A binder at this site on bacterial holo-[acyl-carrier-protein] synthase faces a mixed chemical problem. Exposed strands and a neighboring helix present nonpolar side chains among polar groups, including backbone atoms that need hydrogen-bond partners once water is displaced. The binder here is a nanobody. All structures and binding outcomes that follow are computed, not measured in a laboratory.

Target sequence: MIIGIGTDIVEIERIREMIARHGDHFLNRCFTPNEIEYAQRHRDSAVRFSGRWAAKEAVVKVLGTGFVQGITFHDIEVISLHTGQPTVQLSGEALQISQQLKIAEIKLTISHAREYATATAIGVSA

Starting nanobody: QVQLVESGGGLVQAEGSLRLSCLVSGDISRYYFLGWYRQAPGKQREFVARIDSLGGTDYADSVRGRFTISKDNSKKTLYLQMGSLQPEDTAVYYCRLYTVYGYWGQGTQVTVSS

A model of the two together, with the target as the first chain:
Amino acid sequence: MIIGIGTDIVEIERIREMIARHGDHFLNRCFTPNEIEYAQRHRDSAVRFSGRWAAKEAVVKVLGTGFVQGITFHDIEVISLHTGQPTVQLSGEALQISQQLKIAEIKLTISHAREYATATAIGVSA
Amino acid sequence: QVQLVESGGGLVQAEGSLRLSCLVSGDISRYYFLGWYRQAPGKQREFVARIDSLGGTDYADSVRGRFTISKDNSKKTLYLQMGSLQPEDTAVYYCRLYTVYGYWGQGTQVTVSS
């Protein structure tokens, strides 16, 4: 059963500007070490960060809460299989809310075009 | 809800081998990652090996080339083949299954004597 659905779209240039302005402070606040390492393996890391950003926003919409009351970007980690397929790990407050909603699984997809990245997340019960 | 039962630990001489198993009560094909972690006395739990749902593997540098992770979906079992064991490999070994949540086994003791 579908418990919730979320989607988000973000301008890649917005993320590029935030990286340029704030550097490591922005990256460490919004992304896990694994996500930073993944994105920085590629020349245009802003595209990869934008996809992760959109994914975290989409997942928070599945939870129905937004980034409030202790939910942080670090609570939602995107981890790719060796094929590149994205998956989601939850921790902290996001994990607790997902358990209250009886979410057993979150399906995730990420796409980008020249100017935008988008993600869709679906929370599914057992 | 999900039950994980590790087995195969024990006492082994240095340079020896052991095979750990983790039997799962449910379908393991649905988990994005399955892995082994270990914790030596007085140390933090550390990553050992991981296999993803599509068969990709990753290893800690300290065990690469000596340990092999595998799974058998039909037997609902995750394996760790440990070779060329050293005293530094002495630890409690835990299996972990992961989708959106992580599940831990209770652990199995591996002791490598010199």

Residues are numbered sequentially along each chain, not by an antibody scheme. The nanobody contacts the target through its three binding loops: Y32 and F33 in CDR1, D52, L54 and G56 in CDR2, and Y98, V100 and Y101 in CDR3. Each trial mutates the baseline, meaning the best nanobody so far, and is compared with it.

## Trial 1: position 32

The mutation is Y to I at position 32, where the CDR1 tyrosine rests against target T87 and hydrogen bonds to the backbone of target I106. Predicted binding is greatly reduced, and the baseline stands. No reliable bound arrangement emerges. Isoleucine probably lacks the reach and flat surface of the tyrosine ring.

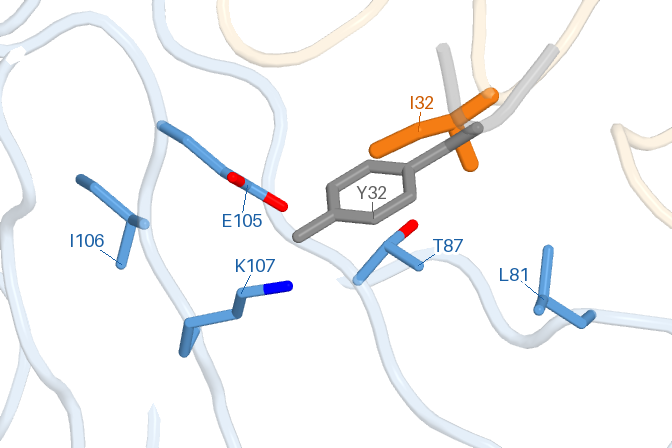
Y to I at position 32, with the old side chain gray, the new one orange, and target residues, including T87 and I106, blue. Throughout, dashed lines are the polar contacts of just the one model drawn; the text goes by what most predictions agree on, which may be fewer bonds.

## Trial 2: position 100

In CDR3, the mutation is V to T at position 100. The valine forms a backbone-to-backbone hydrogen bond with target L90 and lies against target L90 and I106. The variant strongly outperforms the baseline in silico and replaces it.

Threonine keeps those contacts, touches target E105 and hydrogen bonds to the backbone of target I106, a bond that binder Y32 gives up. Binder Y101 gains packing against target S98 and A104. The likely advantage is that threonine preserves valine's branched shape while offering a hydroxyl to the exposed strand.

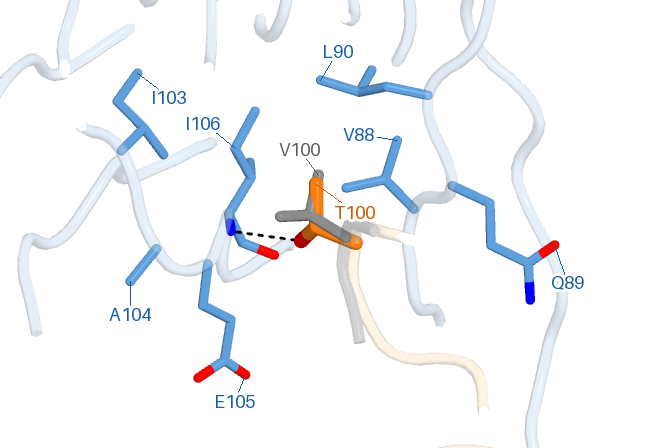
V to T at position 100, beside target L90, E105 and I106.

## Trial 3: positions 54 and 55

CDR2 receives L to F at position 54 and G to E at position 55. The leucine contacts target L81 and T83, while the glycine grazes target H82. The pair is predicted to impair binding severely and is dropped. The complex cannot be modelled with confidence. Added bulk, added charge or lost backbone freedom could each be responsible.

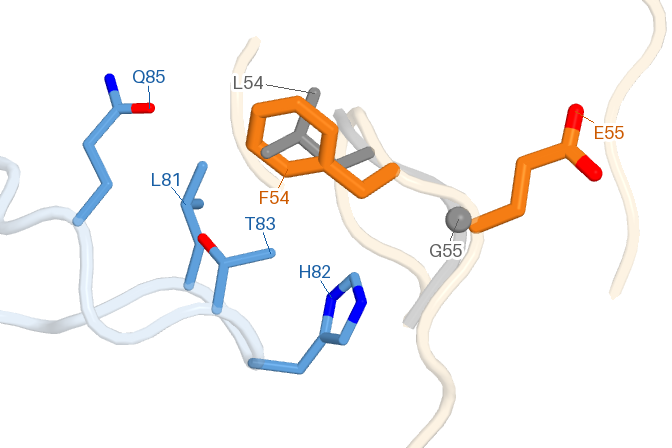
L to F at position 54 and G to E at position 55, overlaid on the earlier pose near target L81, H82 and T83.

## Trial 4: position 99

The mutation T to S at position 99 removes a methyl group from a CDR3 residue that only brushes target V88, Q89 and E105. Predicted binding is sharply reduced, so the baseline is retained. The variant has no dependable placement on the target, a result that such faint contacts do not explain.

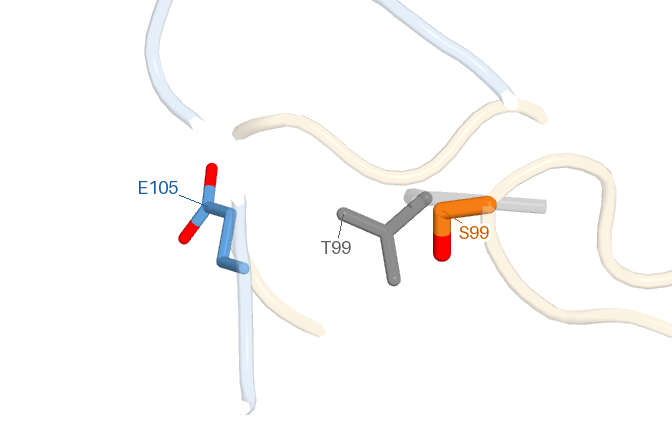
T to S at position 99, superimposed on the earlier pose beside target E105.

## Trial 5: positions 100 and 101

This trial combines T to Y at position 100 with Y to R at position 101. The threonine bonds to the target backbone at L90 and I106. The tyrosine sits among target L95, S98, Q99, I103 and A104, hydrogen bonding to S98 and the I103 backbone.

The variant underperforms badly in silico and is set aside, with no convincing bound structure. Each mutation could plausibly disrupt a close fit, but their effects are not separated here.

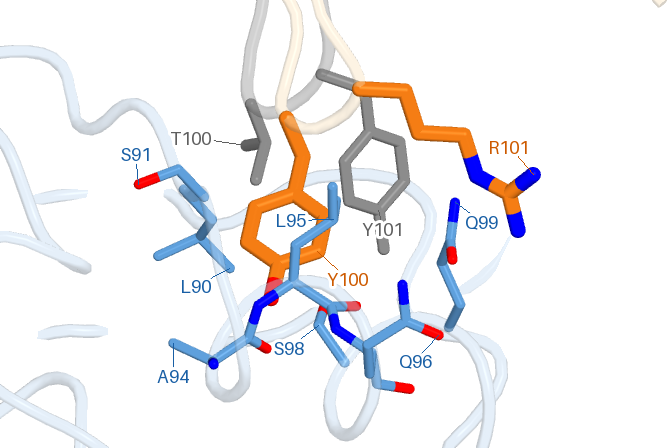
T to Y at position 100 and Y to R at position 101, placed on the earlier pose near target L90, L95, S98 and Q99.

## Trial 6: position 34

The mutation L to M at position 34 alters a CDR1 residue with no persistent target contact. It is predicted to impair binding greatly and is not kept. The binding mode becomes uncertain, and the contacts offer no explanation. This position commonly faces the nanobody core, so an indirect effect on loop shape is possible.

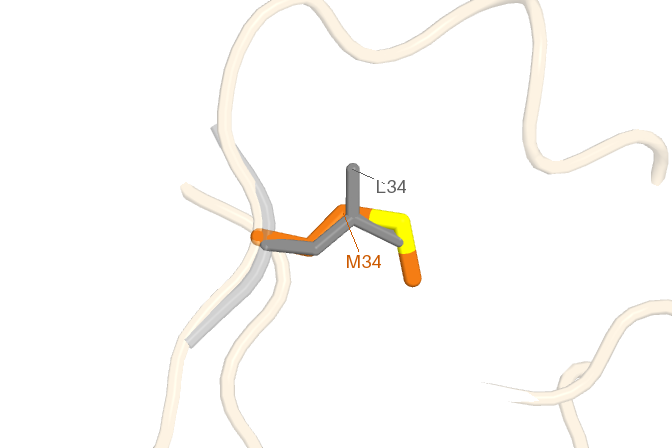
L to M at position 34, overlaid on the earlier pose, with no target residue near enough to draw.

## Trial 7: positions 55 and 99

Here G to N at position 55 accompanies T to S at position 99. The glycine lightly touches target H82, and the threonine skims target V88, Q89 and E105. Predicted binding is improved, and both mutations enter the baseline.

Binder N55 still only grazes target H82, and S99 brushes target V88 and Q89. Elsewhere, binder Y32 gains contact with target L81. Since S99 alone fares poorly in trial 4, N55 appears to make the difference in this setting, perhaps through loop conformation. Its direct contacts do not account for the gain.

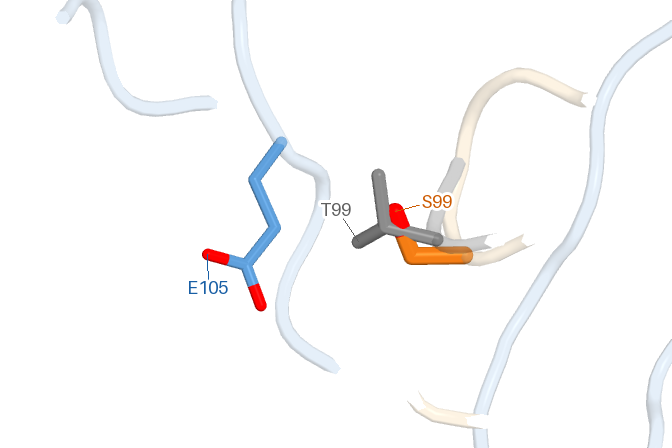
T to S at position 99, one of the paired mutations, beside target E105.

## Trial 8: position 102

The mutation is G to L at position 102, a CDR3 residue in marginal contact with target Q89. The variant underperforms in silico, and glycine stays.

Leucine settles against target Q89, and binder Y98 gains hydrogen bonds to target T87 and the V88 backbone. However, packing is lost between binder Y32 and target L81, and between binder T100 and target E105. The added bulk may shift the interface, trading useful contacts for less valuable ones.

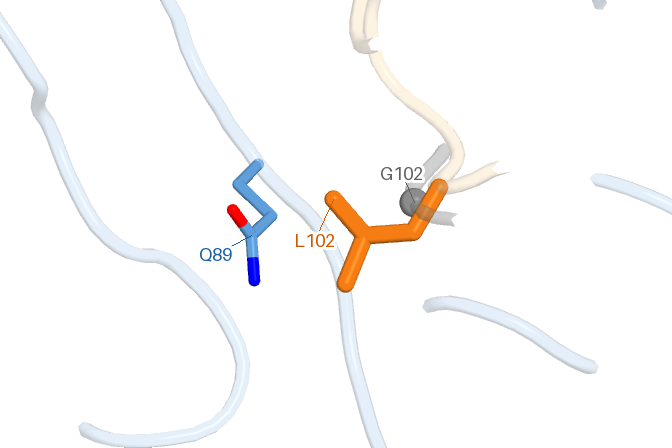
G to L at position 102, next to target Q89.

## Trial 9: position 100

This time T to Y at position 100 is made alone. The threonine fits against target L90, E105 and I106 and bonds to the backbones of L90 and I106. Predicted binding is heavily reduced, and threonine remains. No trustworthy complex results, suggesting that a space suited to valine or threonine cannot accommodate an aromatic ring.

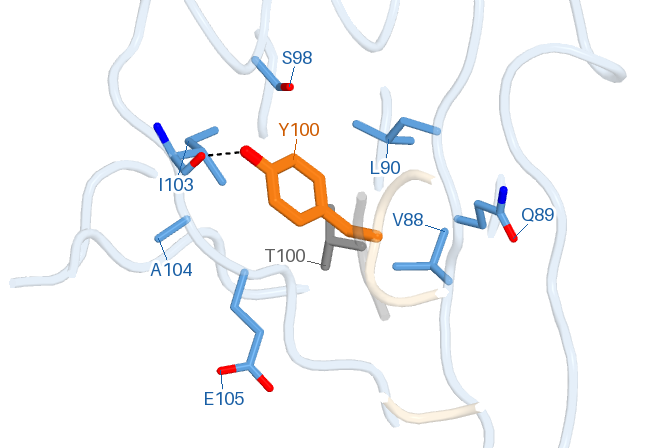
T to Y at position 100, among target V88, L90, I103 and E105.

## Trial 10: positions 53 and 98

The mutations are S to N at position 53 and Y to D at position 98. The CDR2 serine scarcely reaches target L81, while the CDR3 tyrosine lies against target I79 and Q89. Together they are predicted to impair binding severely, and neither is kept. The nanobody's placement is unresolved. A charge beside nonpolar target I79 may be costly, though the asparagine could also contribute.

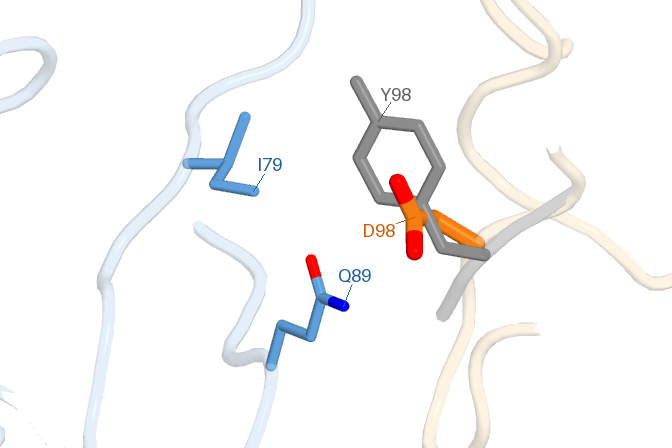
Y to D at position 98, superimposed on the earlier pose near target I79 and Q89.

## Trial 11: positions 55 and 101

This trial pairs N to G at position 55 with Y to F at position 101. The asparagine grazes target H82, and the tyrosine hydrogen bonds to target S98 and the I103 backbone. Predicted binding is reduced, and the baseline holds.

Glycine still brushes target H82. Phenylalanine preserves the ring's packing, from target L95 to A104, but loses the hydrogen bonds. The missing hydroxyl is a plausible cause, although the return to glycine may matter too.

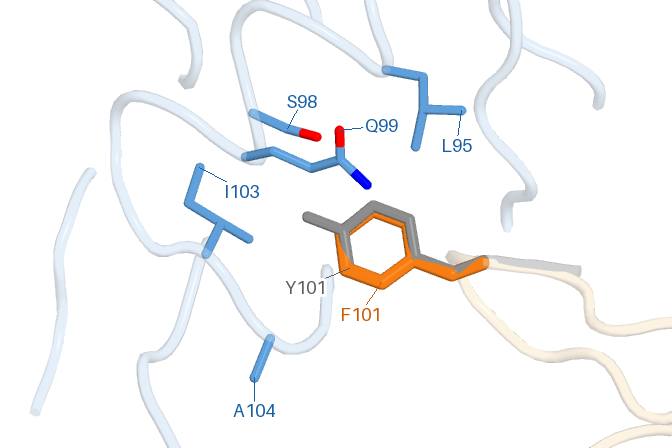
Y to F at position 101, surrounded by target L95, S98, Q99, I103 and A104.

## Trial 12: position 101

The mutation Y to K at position 101 replaces the ring lodged between the target helix and target I103 and A104. The variant underperforms by a wide margin in silico and is discarded. It yields no well-defined complex. A flexible, charged chain probably cannot reproduce the ring's packing, which is consistent with the arginine variant in trial 5.

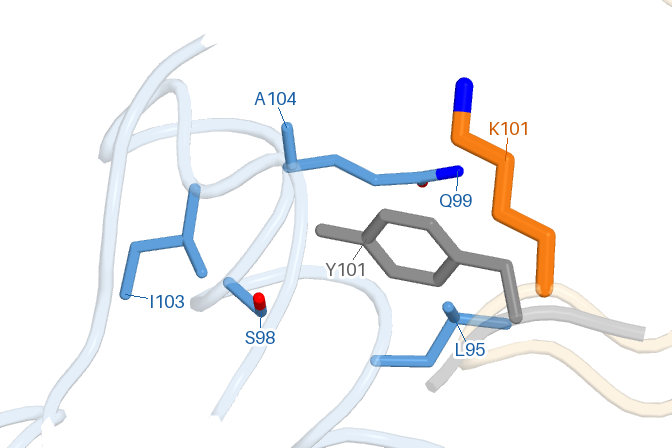
Y to K at position 101, placed on the earlier pose among target L95, S98 and I103.

## Trial 13: positions 32 and 33

CDR1 receives Y to W at position 32 and F to Y at position 33. In this baseline, the tyrosine contacts target L81 and T87 and hydrogen bonds to target E105. The phenylalanine covers target I79, S80 and L81.

Predicted binding is greatly reduced, and both mutations are dropped. No credible binding geometry is found. Aromatic character alone seems insufficient, although either the larger ring or the added hydroxyl could be at fault.

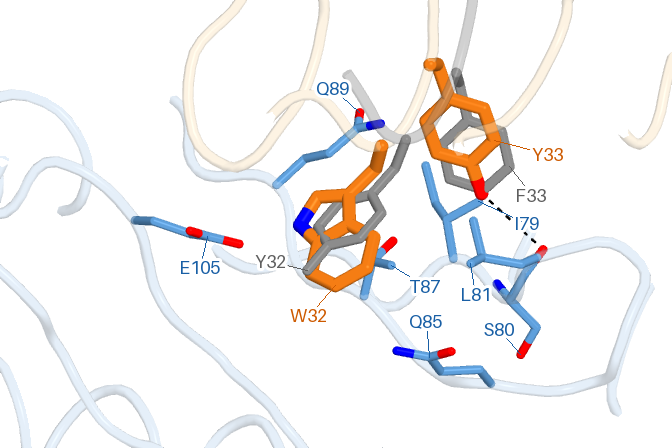
Y to W at position 32 and F to Y at position 33, near target I79, L81, T87 and E105.

## Trial 14: position 33

The single mutation F to L at position 33 replaces the ring lying over target I79, S80 and L81. It is predicted to impair binding markedly, so phenylalanine stays. The modelled placement is unreliable. Leucine is also nonpolar, but probably covers too little of this stretch of strand.

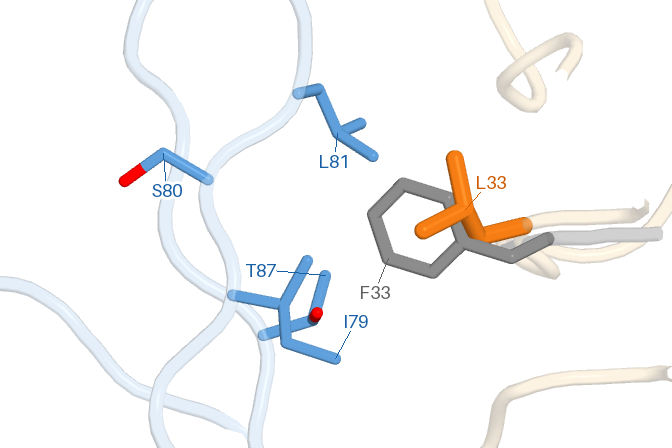
F to L at position 33, beside target I79, S80 and L81.

## Trial 15: positions 52 and 98

The mutations are D to S at position 52 and Y to L at position 98. The aspartate touches target L81 and H82, hydrogen bonding to the histidine's side chain and backbone. The tyrosine contacts target I79 and Q89.

The variant greatly underperforms in silico and is not carried forward. Its bound arrangement is uncertain. Loss of the aspartate's hydrogen bonds is a reasonable suspect, but the leucine cannot be excluded.

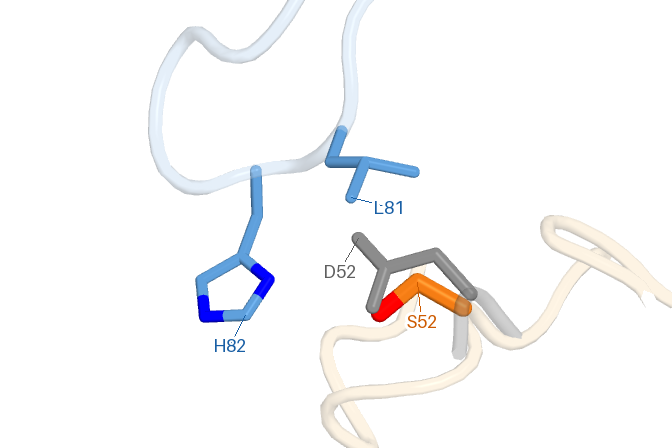
D to S at position 52, overlaid on the earlier pose beside target L81 and H82.

## Trial 16: position 98

The mutation Y to S at position 98 removes the CDR3 ring that rests on target I79 and Q89. Predicted binding is improved, and the variant becomes the baseline.

Serine hydrogen bonds to target Q89, suggesting that a small, neutral partner for this amide serves better than the ring's packing. Aspartate would bring a charge and leucine no polar group, although both are tried only alongside other mutations.

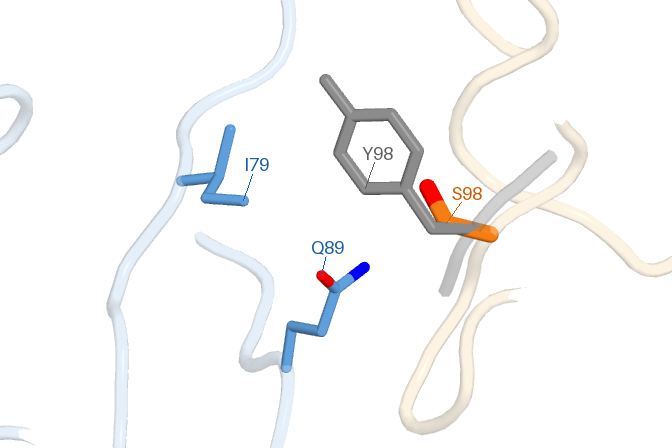
Y to S at position 98, next to target I79 and Q89.

## The resulting design

The best design overall comes from trial 16 and far outperforms the starting nanobody in silico. It carries G to N at position 55, Y to S at position 98, T to S at position 99 and V to T at position 100. Its interface is predicted with confidence.

Final nanobody: QVQLVESGGGLVQAEGSLRLSCLVSGDISRYYFLGWYRQAPGKQREFVARIDSLNGTDYADSVRGRFTISKDNSKKTLYLQMGSLQPEDTAVYYCRLSSTYGYWGQGTQVTVSS

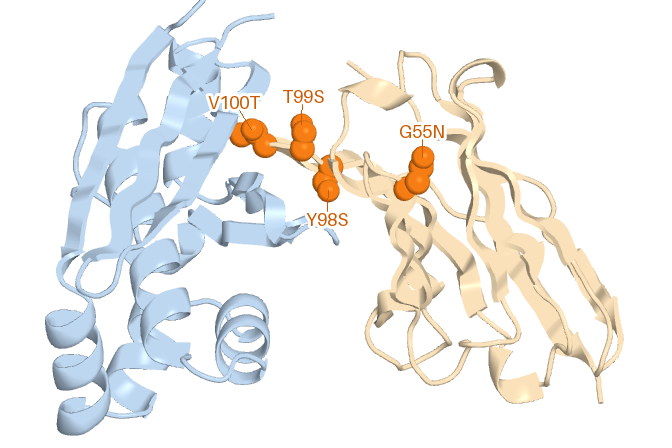
The whole final complex, with the target pale blue, the binder pale orange and side chains that differ from the start as orange spheres.

In CDR3, the predictions favor hydroxyl groups on side chains that fit their surroundings. These are a compact threonine at position 100 for the target I106 backbone, a tyrosine at 101 for target S98 and the I103 backbone, and a serine at 98 for target Q89, which also hydrogen bonds to binder R96.

In CDR1, they favor tyrosine at 32 and phenylalanine at 33, both against target L81. In CDR2, the favored design keeps D52 and the G56 backbone bonded to target H82, with L54 against target L81 and T83, though none of these binder residues is tested alone. Serine at 99 is favored only together with asparagine at 55.

The predictions argue against bulky replacements at binder positions 100 and 102, positive charge at 101, and aliphatic substitutes for the rings at 32 and 33. They also favor keeping binder L34, even though it has no lasting contact with the target.